Target, a DUF2533 family protein from Bacillaceae: MSVHQAISGQIEKRLLKEKEFLALDLRREEAIEETLTQAKKDPGEISVQRINQITKEMNQIAAQYRFPQRKNVTKEMIQSYINRKS

Starting nanobody (VHH), numbered sequentially along the chain: QVQLVESGGGLVQAGGSLTLSCVASGRSLRFYAMGWFRQAPGKEREFVAAISSSGGSTNYADSVKGRFTISRDDAKNTVYLQMNSLKPEETAVYYCAANTFGPFGTDSSQYDYWGQGTQVTVSS

Co-folded model of the target and the binder:
């Protein structure tokens, strides 16, 4: 294997992991939107578990490839957002 | 480490328009949700607009809805704020910021990286 082929393989693997990370990020955005919608209907029943499971998966990739880590979303953040929107 | 630099501020008459730009270096903006904040003299920094990392979701302060538009061009590593129908009370230093939560981040504490700001002055 040439040095050129080895470098191309590493670049290709990183691009695939970037695609995976961004696909997970889109799923996380969807989970946040679903959570906001449900919280508007029932503010007493906010769950961030699905959001933060996706966050955990993303952060495993981010740690390996040095992508930016995602922060966990808290129930307080969801409540604060709903309280500000009219 | 991402560094953010705002530009496009200046003096404009009431009713006028400006486009602010925020150019990032050090890392691709595709990984970040981006926001614009502003701070008038003697006031606290306030949320203006945010855009998700995908570009699919936007959020605006009620005071600017319909007049301001946030957008992103990830190929240029740049985020924009188009400001139309500007009012004197919108005189402020405008800041670009990056976060990892998504477009619902309206609190400045949710943003990890900040630009130095660009002055917008709207005269009557």

All structures and binding outcomes described here were computed, not measured.

## Trial 1: S53R

S53R left predicted affinity about level with the starting design, which remained the reference. In CDR2, S53 had hydrogen-bonded to target D25 and E29. Arginine formed a salt bridge with D25, packed against target L22 and D25, and made backbone hydrogen bonds with L22 and E29. However, it also lay near the like-charged target R70, and binder R27 lost its bond to the target R66 backbone. These gains and costs may have cancelled.

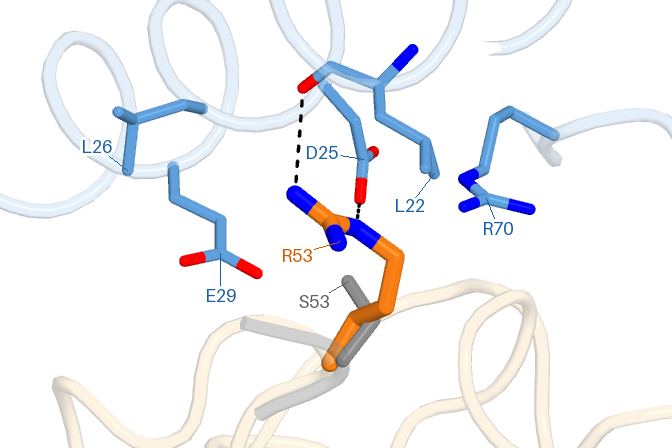
S53R near target L22, D25, E29 and R70, with the old side chain in gray, the new one in orange and target residues in blue. These views use one predicted model apiece and draw its polar contacts as dashes; a bond that most other predictions lack is treated as absent in the text.

## Trial 2: Y32R + N59R + F104W

Predicted affinity was far lower with Y32R + N59R + F104W, and the set was dropped. No reliable complex was obtained. In the reference, Y32 (CDR1) rested on target P68, N59 (CDR2) contacted target Y81 and K85, and F104 (CDR3) packed against target I32, V73 and Y81. Charge repulsion near K85 or crowding by tryptophan was plausible, but neither was isolated.

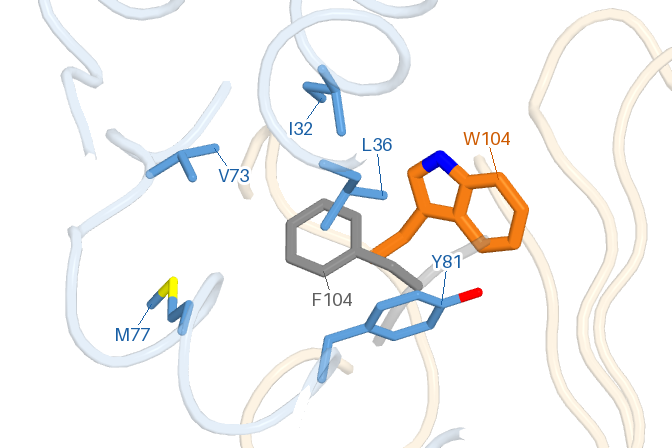
F104W overlaid on the reference pose, beside target I32, L36, V73, M77 and Y81.

## Trial 3: S54D

S54D alone was expected to hurt binding severely and was not kept. The CDR2 serine had hydrogen-bonded to target E29, whereas the variant had no dependable binding pose. Aspartate probably replaced a hydrogen-bond donor with a negative charge that repelled the glutamate.

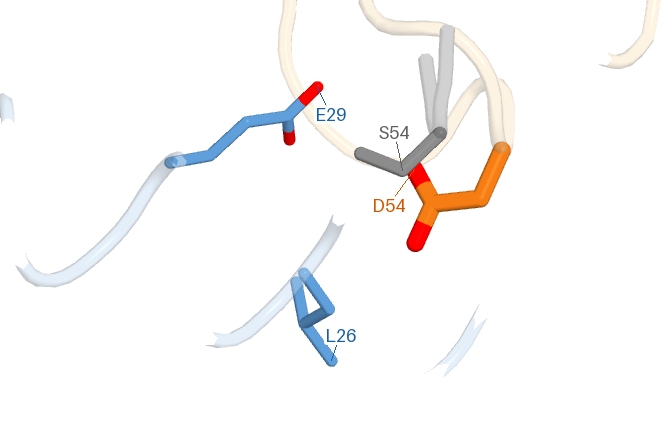
S54D beside target L26 and E29.

## Trial 4: R27Y + S57V + F104H

R27Y + S57V + F104H gave higher predicted affinity and became the reference. In CDR2, S57 had only grazed target E33, while valine packed against E29 and E33. In CDR3, histidine kept the phenylalanine's contact with target Y81, exchanged I32 and V73 for E33 and L36, and hydrogen-bonded to E33. A polar ring may suit this boundary between acidic and hydrophobic surface.

In CDR1, Y27 made no persistent contact, giving up those of R27 with target R66 and P68. Binder F31 gained packing on target L22, and binder F101 on Y81. Binder S53 lost its bond to E29, and binder N59 lost its contacts with Y81 and K85. No single mutation could be credited with the net gain.

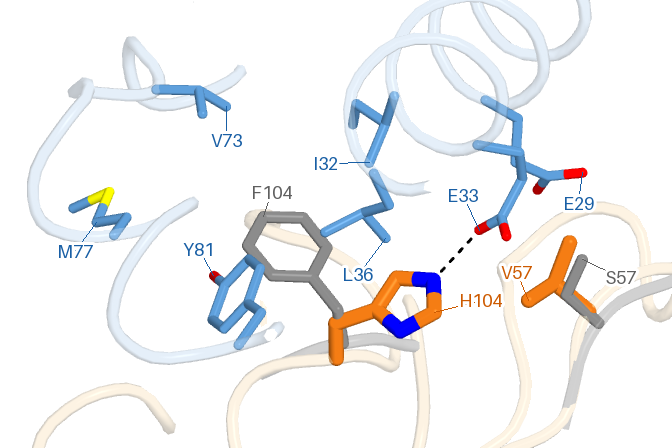
F104H and S57V with target E29, I32, E33, L36 and Y81.

## Trial 5: F31N + G105S + D107E

F31N + G105S + D107E lowered predicted affinity sharply and was rejected. The variant could not be placed reliably on the target. In CDR1, F31 had packed among target E18, F21, L22, F67 and P68, with a backbone hydrogen bond to R70. In CDR3, G105 only brushed target Y81 and D107 had no lasting contact. Putting a small polar amide in a largely hydrophobic site was the likeliest cause, though it was not tested alone.

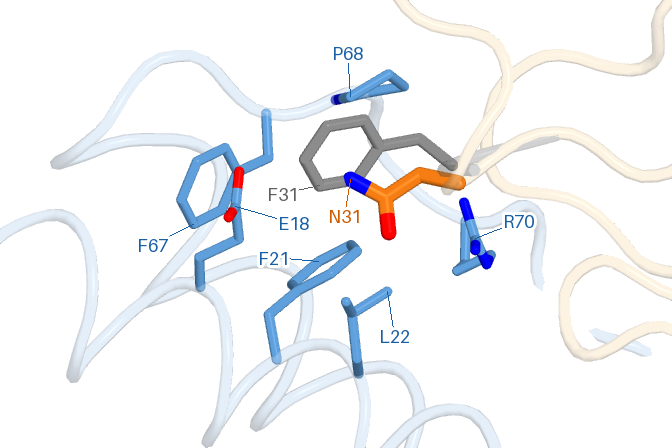
F31N superimposed on the reference pose, among target E18, F21, L22, F67, P68 and R70.

## Trial 6: S52L

With S52L alone, predicted affinity was much lower, and the reference stood. S52 in CDR2 had hydrogen-bonded to target E29, which a leucine side chain cannot do. No trustworthy pose emerged, so the contacts could not show whether the lost bond or a poor fit with the surrounding loops was responsible.

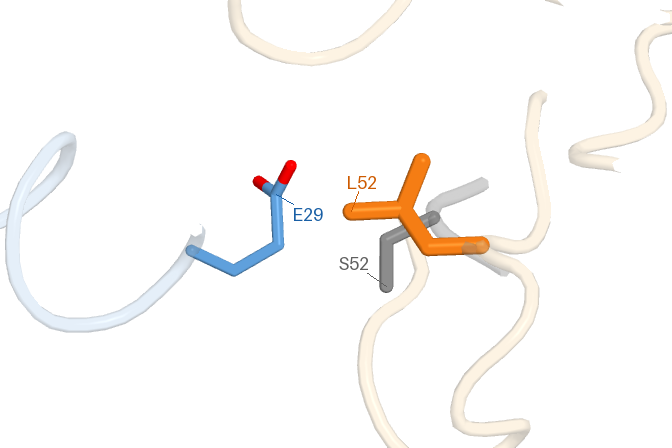
S52L next to target E29.

## Trial 7: Y32V + S52R

Y32V + S52R was expected to hurt binding badly and was discarded. Y32 had packed on target P68 and S52 had bonded to target E29, but the variant's pose was unresolved. Valine may have been too short to reach P68, and arginine may have fitted poorly despite a charge complementary to E29.

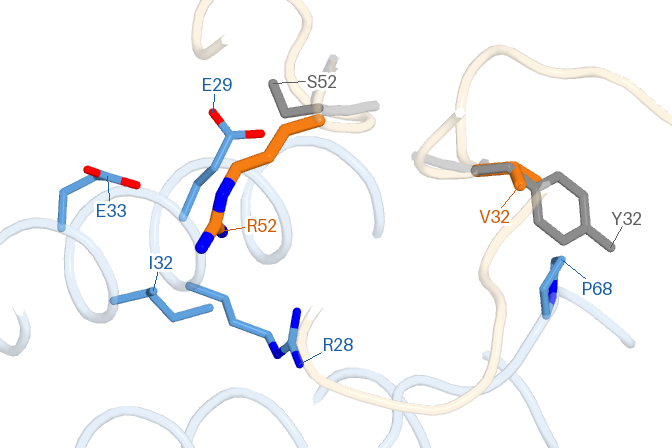
S52R and Y32V placed on the reference pose, with target R28, E29, I32, E33 and P68.

## Trial 8: V57P + H104F

Predicted affinity was lower for V57P + H104F, so V57 and H104 were retained. Proline still packed on target E29 but no longer on E33. Phenylalanine contacted target I32, L36 and Y81, without the histidine's hydrogen bond and packing to E33. Binder S53 regained its bond to E29 and binder N59 its packing on Y81, while binder F101 left Y81 and framework K65 approached the like-charged target K85. The result suggested that engaging E33 was useful, without showing which mutation mattered more.

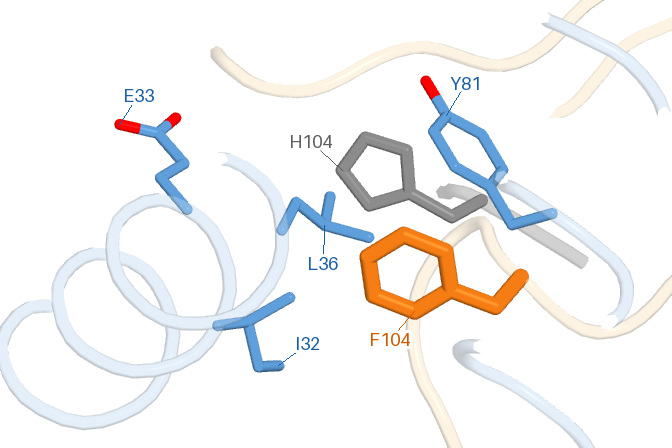
H104F beside target I32, E33, L36 and Y81.

## Trial 9: F31N + S53T + S54A

A large drop in predicted affinity followed F31N + S53T + S54A, and none was carried forward. No credible complex was modelled. The mutations removed the F31 ring from its hydrophobic site, added a branch to the serine bonded to target D25, and deleted the hydroxyl bonded to target E29. F31N, shared with trial 5, was again suspect, although the CDR2 mutations could have contributed.

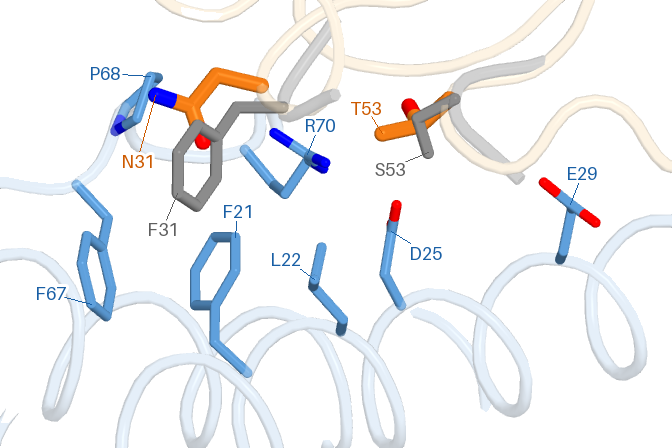
F31N and S53T overlaid on the reference pose, near target F21, L22, D25, E29, F67 and P68.

## Trial 10: Y32V + T100R + T106K

Y32V + T100R + T106K had far lower predicted affinity and was set aside. Its binding pose was uncertain. Besides shortening Y32 at target P68, it changed two CDR3 threonines. T100 had bonded to the target Q69 backbone and packed on R70, and T106 had bonded to target R84. Both new side chains would bring positive charge toward target arginines, a plausible source of repulsion.

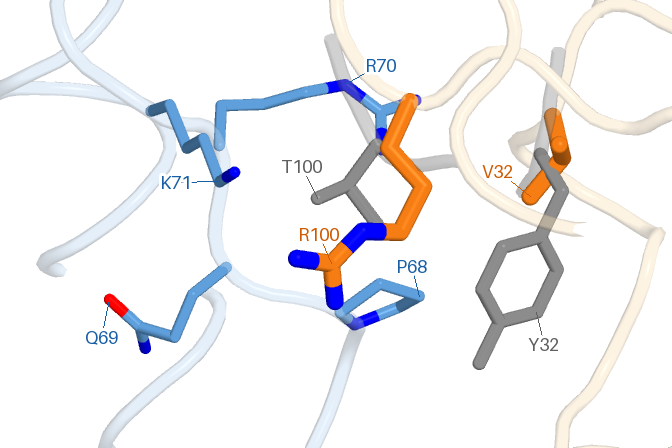
T100R and Y32V beside target P68, Q69, R70 and K71.

## Trial 11: F31N + T100N

F31N + T100N was expected to weaken binding greatly, leaving the reference unchanged. No reliable pose was found. Asparagine could in principle still hydrogen-bond to the target Q69 backbone, but it lacked threonine's methyl group for packing on R70. The recurrence of F31N among these large losses pointed to the aromatic ring at position 31, although other mutations always accompanied it.

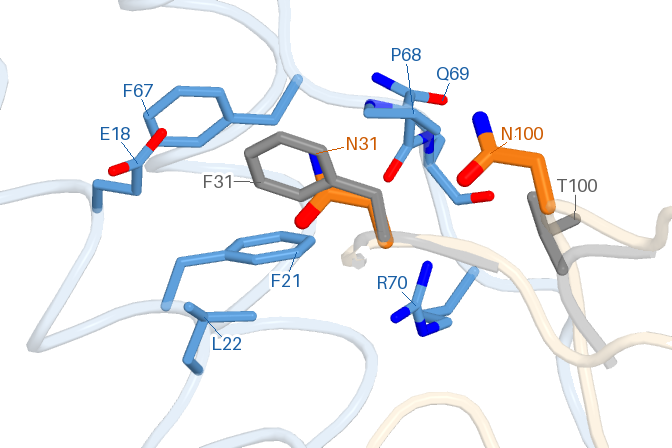
F31N and T100N laid over the reference pose, with target F21, L22, F67, P68, Q69 and R70.

## Trial 12: S52L + P103A

Predicted affinity was higher with S52L + P103A, and this pair entered the reference. Leucine traded the serine's hydrogen bond to target E29 for packing on D25, L26 and E29. In CDR3, P103 had made no stable contact, whereas A103 bonded to E29 through its backbone. Binder H104 also gained backbone and side-chain bonds to E29. Binder S54 lost its bond to E29, and binder F101 shifted from target Y81 to V73.

S52L alone had been strongly unfavorable on the same reference in trial 6, so P103A made the difference in that context. Unlike proline, alanine has a backbone NH, which may have let CDR3 take over hydrogen bonding to E29 from CDR2. P103A was not tested alone.

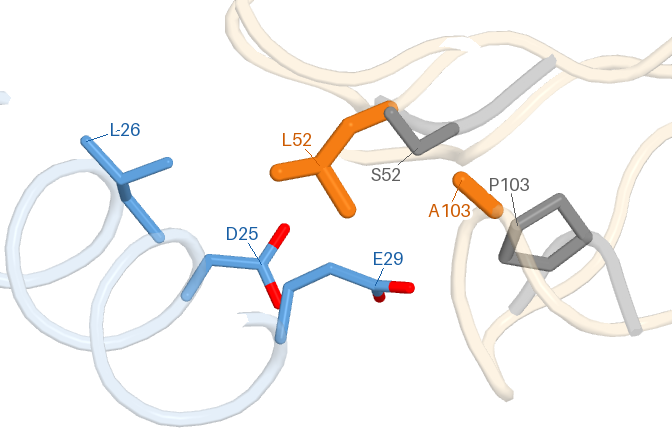
S52L and P103A with target D25, L26 and E29.

## Trial 13: G105A

G105A was expected to help binding and was added to the reference. Neither glycine nor alanine at this CDR3 position touched the target consistently, but binder T100 gained a backbone-to-backbone hydrogen bond with target K71. The effect was presumably indirect, perhaps because alanine restricted the loop to a favorable shape.

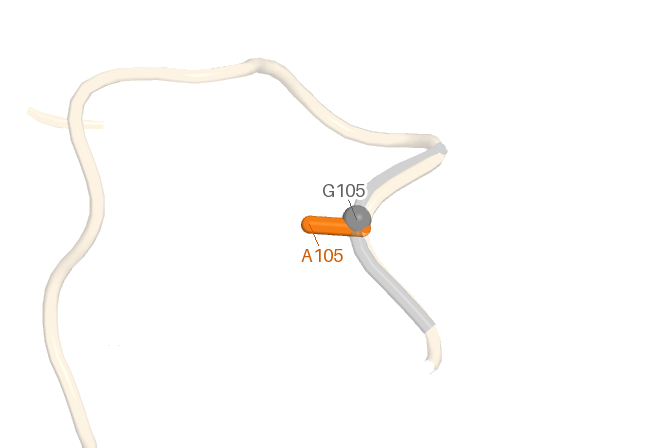
G105A, with no target residue close enough to be drawn.

## Trial 14: F31L + G102Q + D112N

Predicted affinity fell steeply with F31L + G102Q + D112N, and the set was not adopted. The variant lacked a convincing pose. Leucine kept position 31 hydrophobic but removed the ring beside target F21, F67 and P68. In CDR3, glutamine added bulk where G102 had skimmed target E29, and asparagine removed the charge behind the D112 salt bridge with target K71. Any of these could have caused the loss.

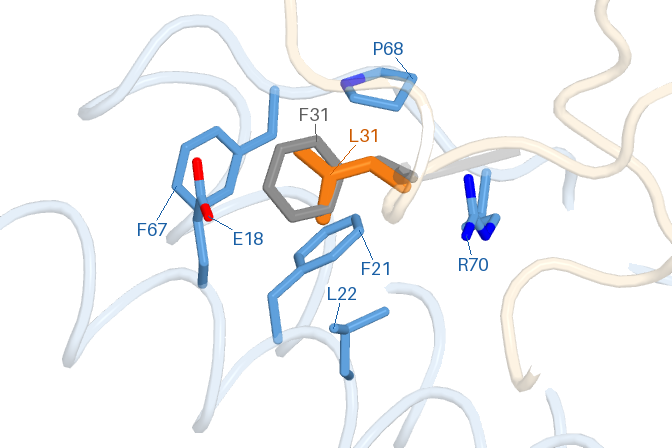
F31L among target E18, F21, L22, F67, P68 and R70.

## Trial 15: S53Y + H104Y + Q110W

S53Y + H104Y + Q110W gave much lower predicted affinity and was rejected. Y53 packed on target D25 instead of hydrogen-bonding to it. Y104 kept the histidine's packing partners and bonded to target E33, but lost the bonds to E29. In CDR3, Q110 had only grazed target K71, while W110 made a backbone bond to it and packed on target M77. Binder L52 lost its packing on target D25 and L26, and binder T100 lost its bond to K71. The larger rings appeared to gain contacts at the expense of more valuable ones.

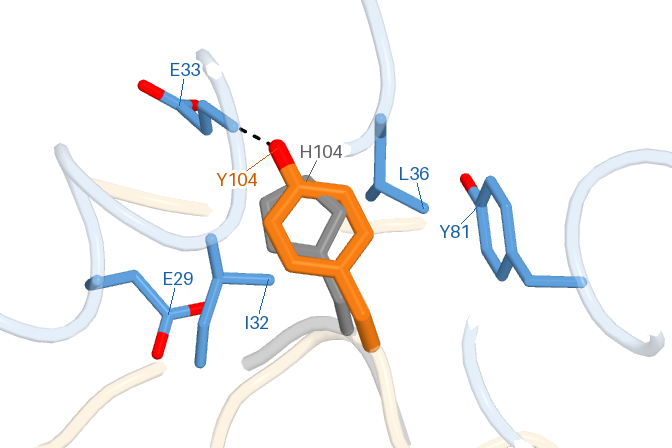
H104Y beside target E29, I32, E33, L36 and Y81.

## Trial 16: R30H + D107K

R30H + D107K was expected to hurt binding substantially and was not kept. No well-defined complex resulted. In CDR1, R30 had formed a salt bridge with target E18 and packed on E18 and L22, which a shorter, mostly neutral histidine would be unlikely to reproduce. In CDR3, D107 had lightly touched target R84, so lysine may have added repulsion there.

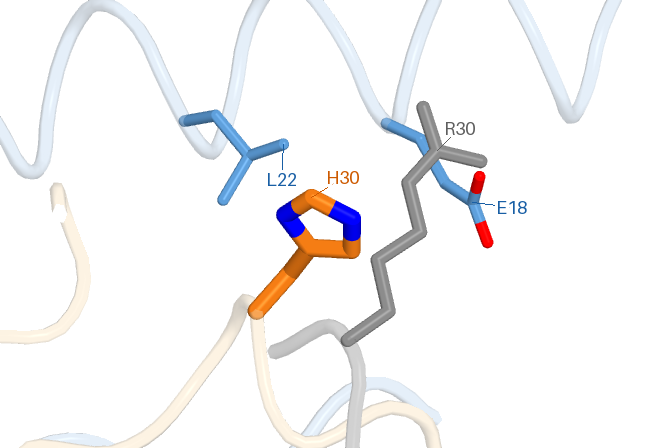
R30H near target E18 and L22.

## Final design and target preferences

The best design came from trial 13 and carried R27Y + S52L + S57V + P103A + F104H + G105A. Its interface was confidently modelled, and its predicted affinity was far higher than that of the starting nanobody.

Final sequence: QVQLVESGGGLVQAGGSLTLSCVASGYSLRFYAMGWFRQAPGKEREFVAAILSSGGVTNYADSVKGRFTISRDDAKNTVYLQMNSLKPEETAVYYCAANTFGAHATDSSQYDYWGQGTQVTVSS

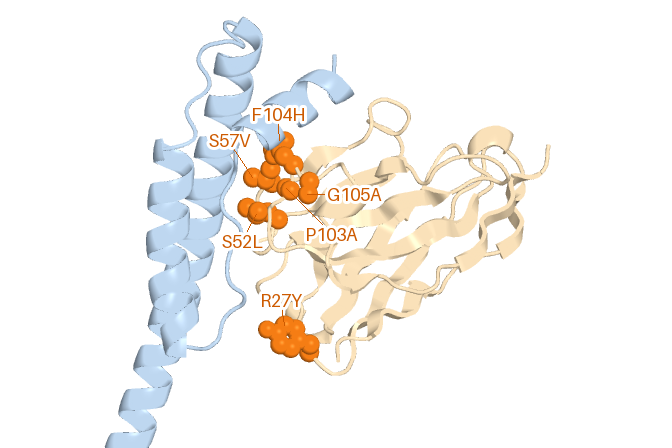
The whole final complex, with the target in pale blue, the binder in pale orange and side chains that differ from the start as orange spheres.

In CDR1, the predictions favored an aromatic F31 against target F21, L22, F67 and P68, flanked by a positive R30 at target E18 and an aromatic Y32 on P68. Every variant altering these positions fared much worse, though always with other mutations present.

Along the acidic target helix carrying D25, E29 and E33, they favored neutral hydrogen-bond donors combined with aliphatic packing. Binder S53 bonded to D25, the A103 backbone and H104 bonded to E29, and L52 and V57 packed alongside, with L52 favored only together with A103. The H104 ring also reached target I32, L36 and Y81. Elsewhere in CDR3, the favored design kept a hydrophobic F101 on target M77, small polar T100 and T106 at the basic R70, K71 and R84, and an acidic D112 opposite K71. Alanine was preferred to glycine at binder position 105.

The predictions argued against a negative charge at binder position 54, near target E29. Less conclusively, they disfavored positive charges facing target R70 or R84, loss of the F31 ring, and larger aromatics introduced together at binder positions 53, 104 and 110.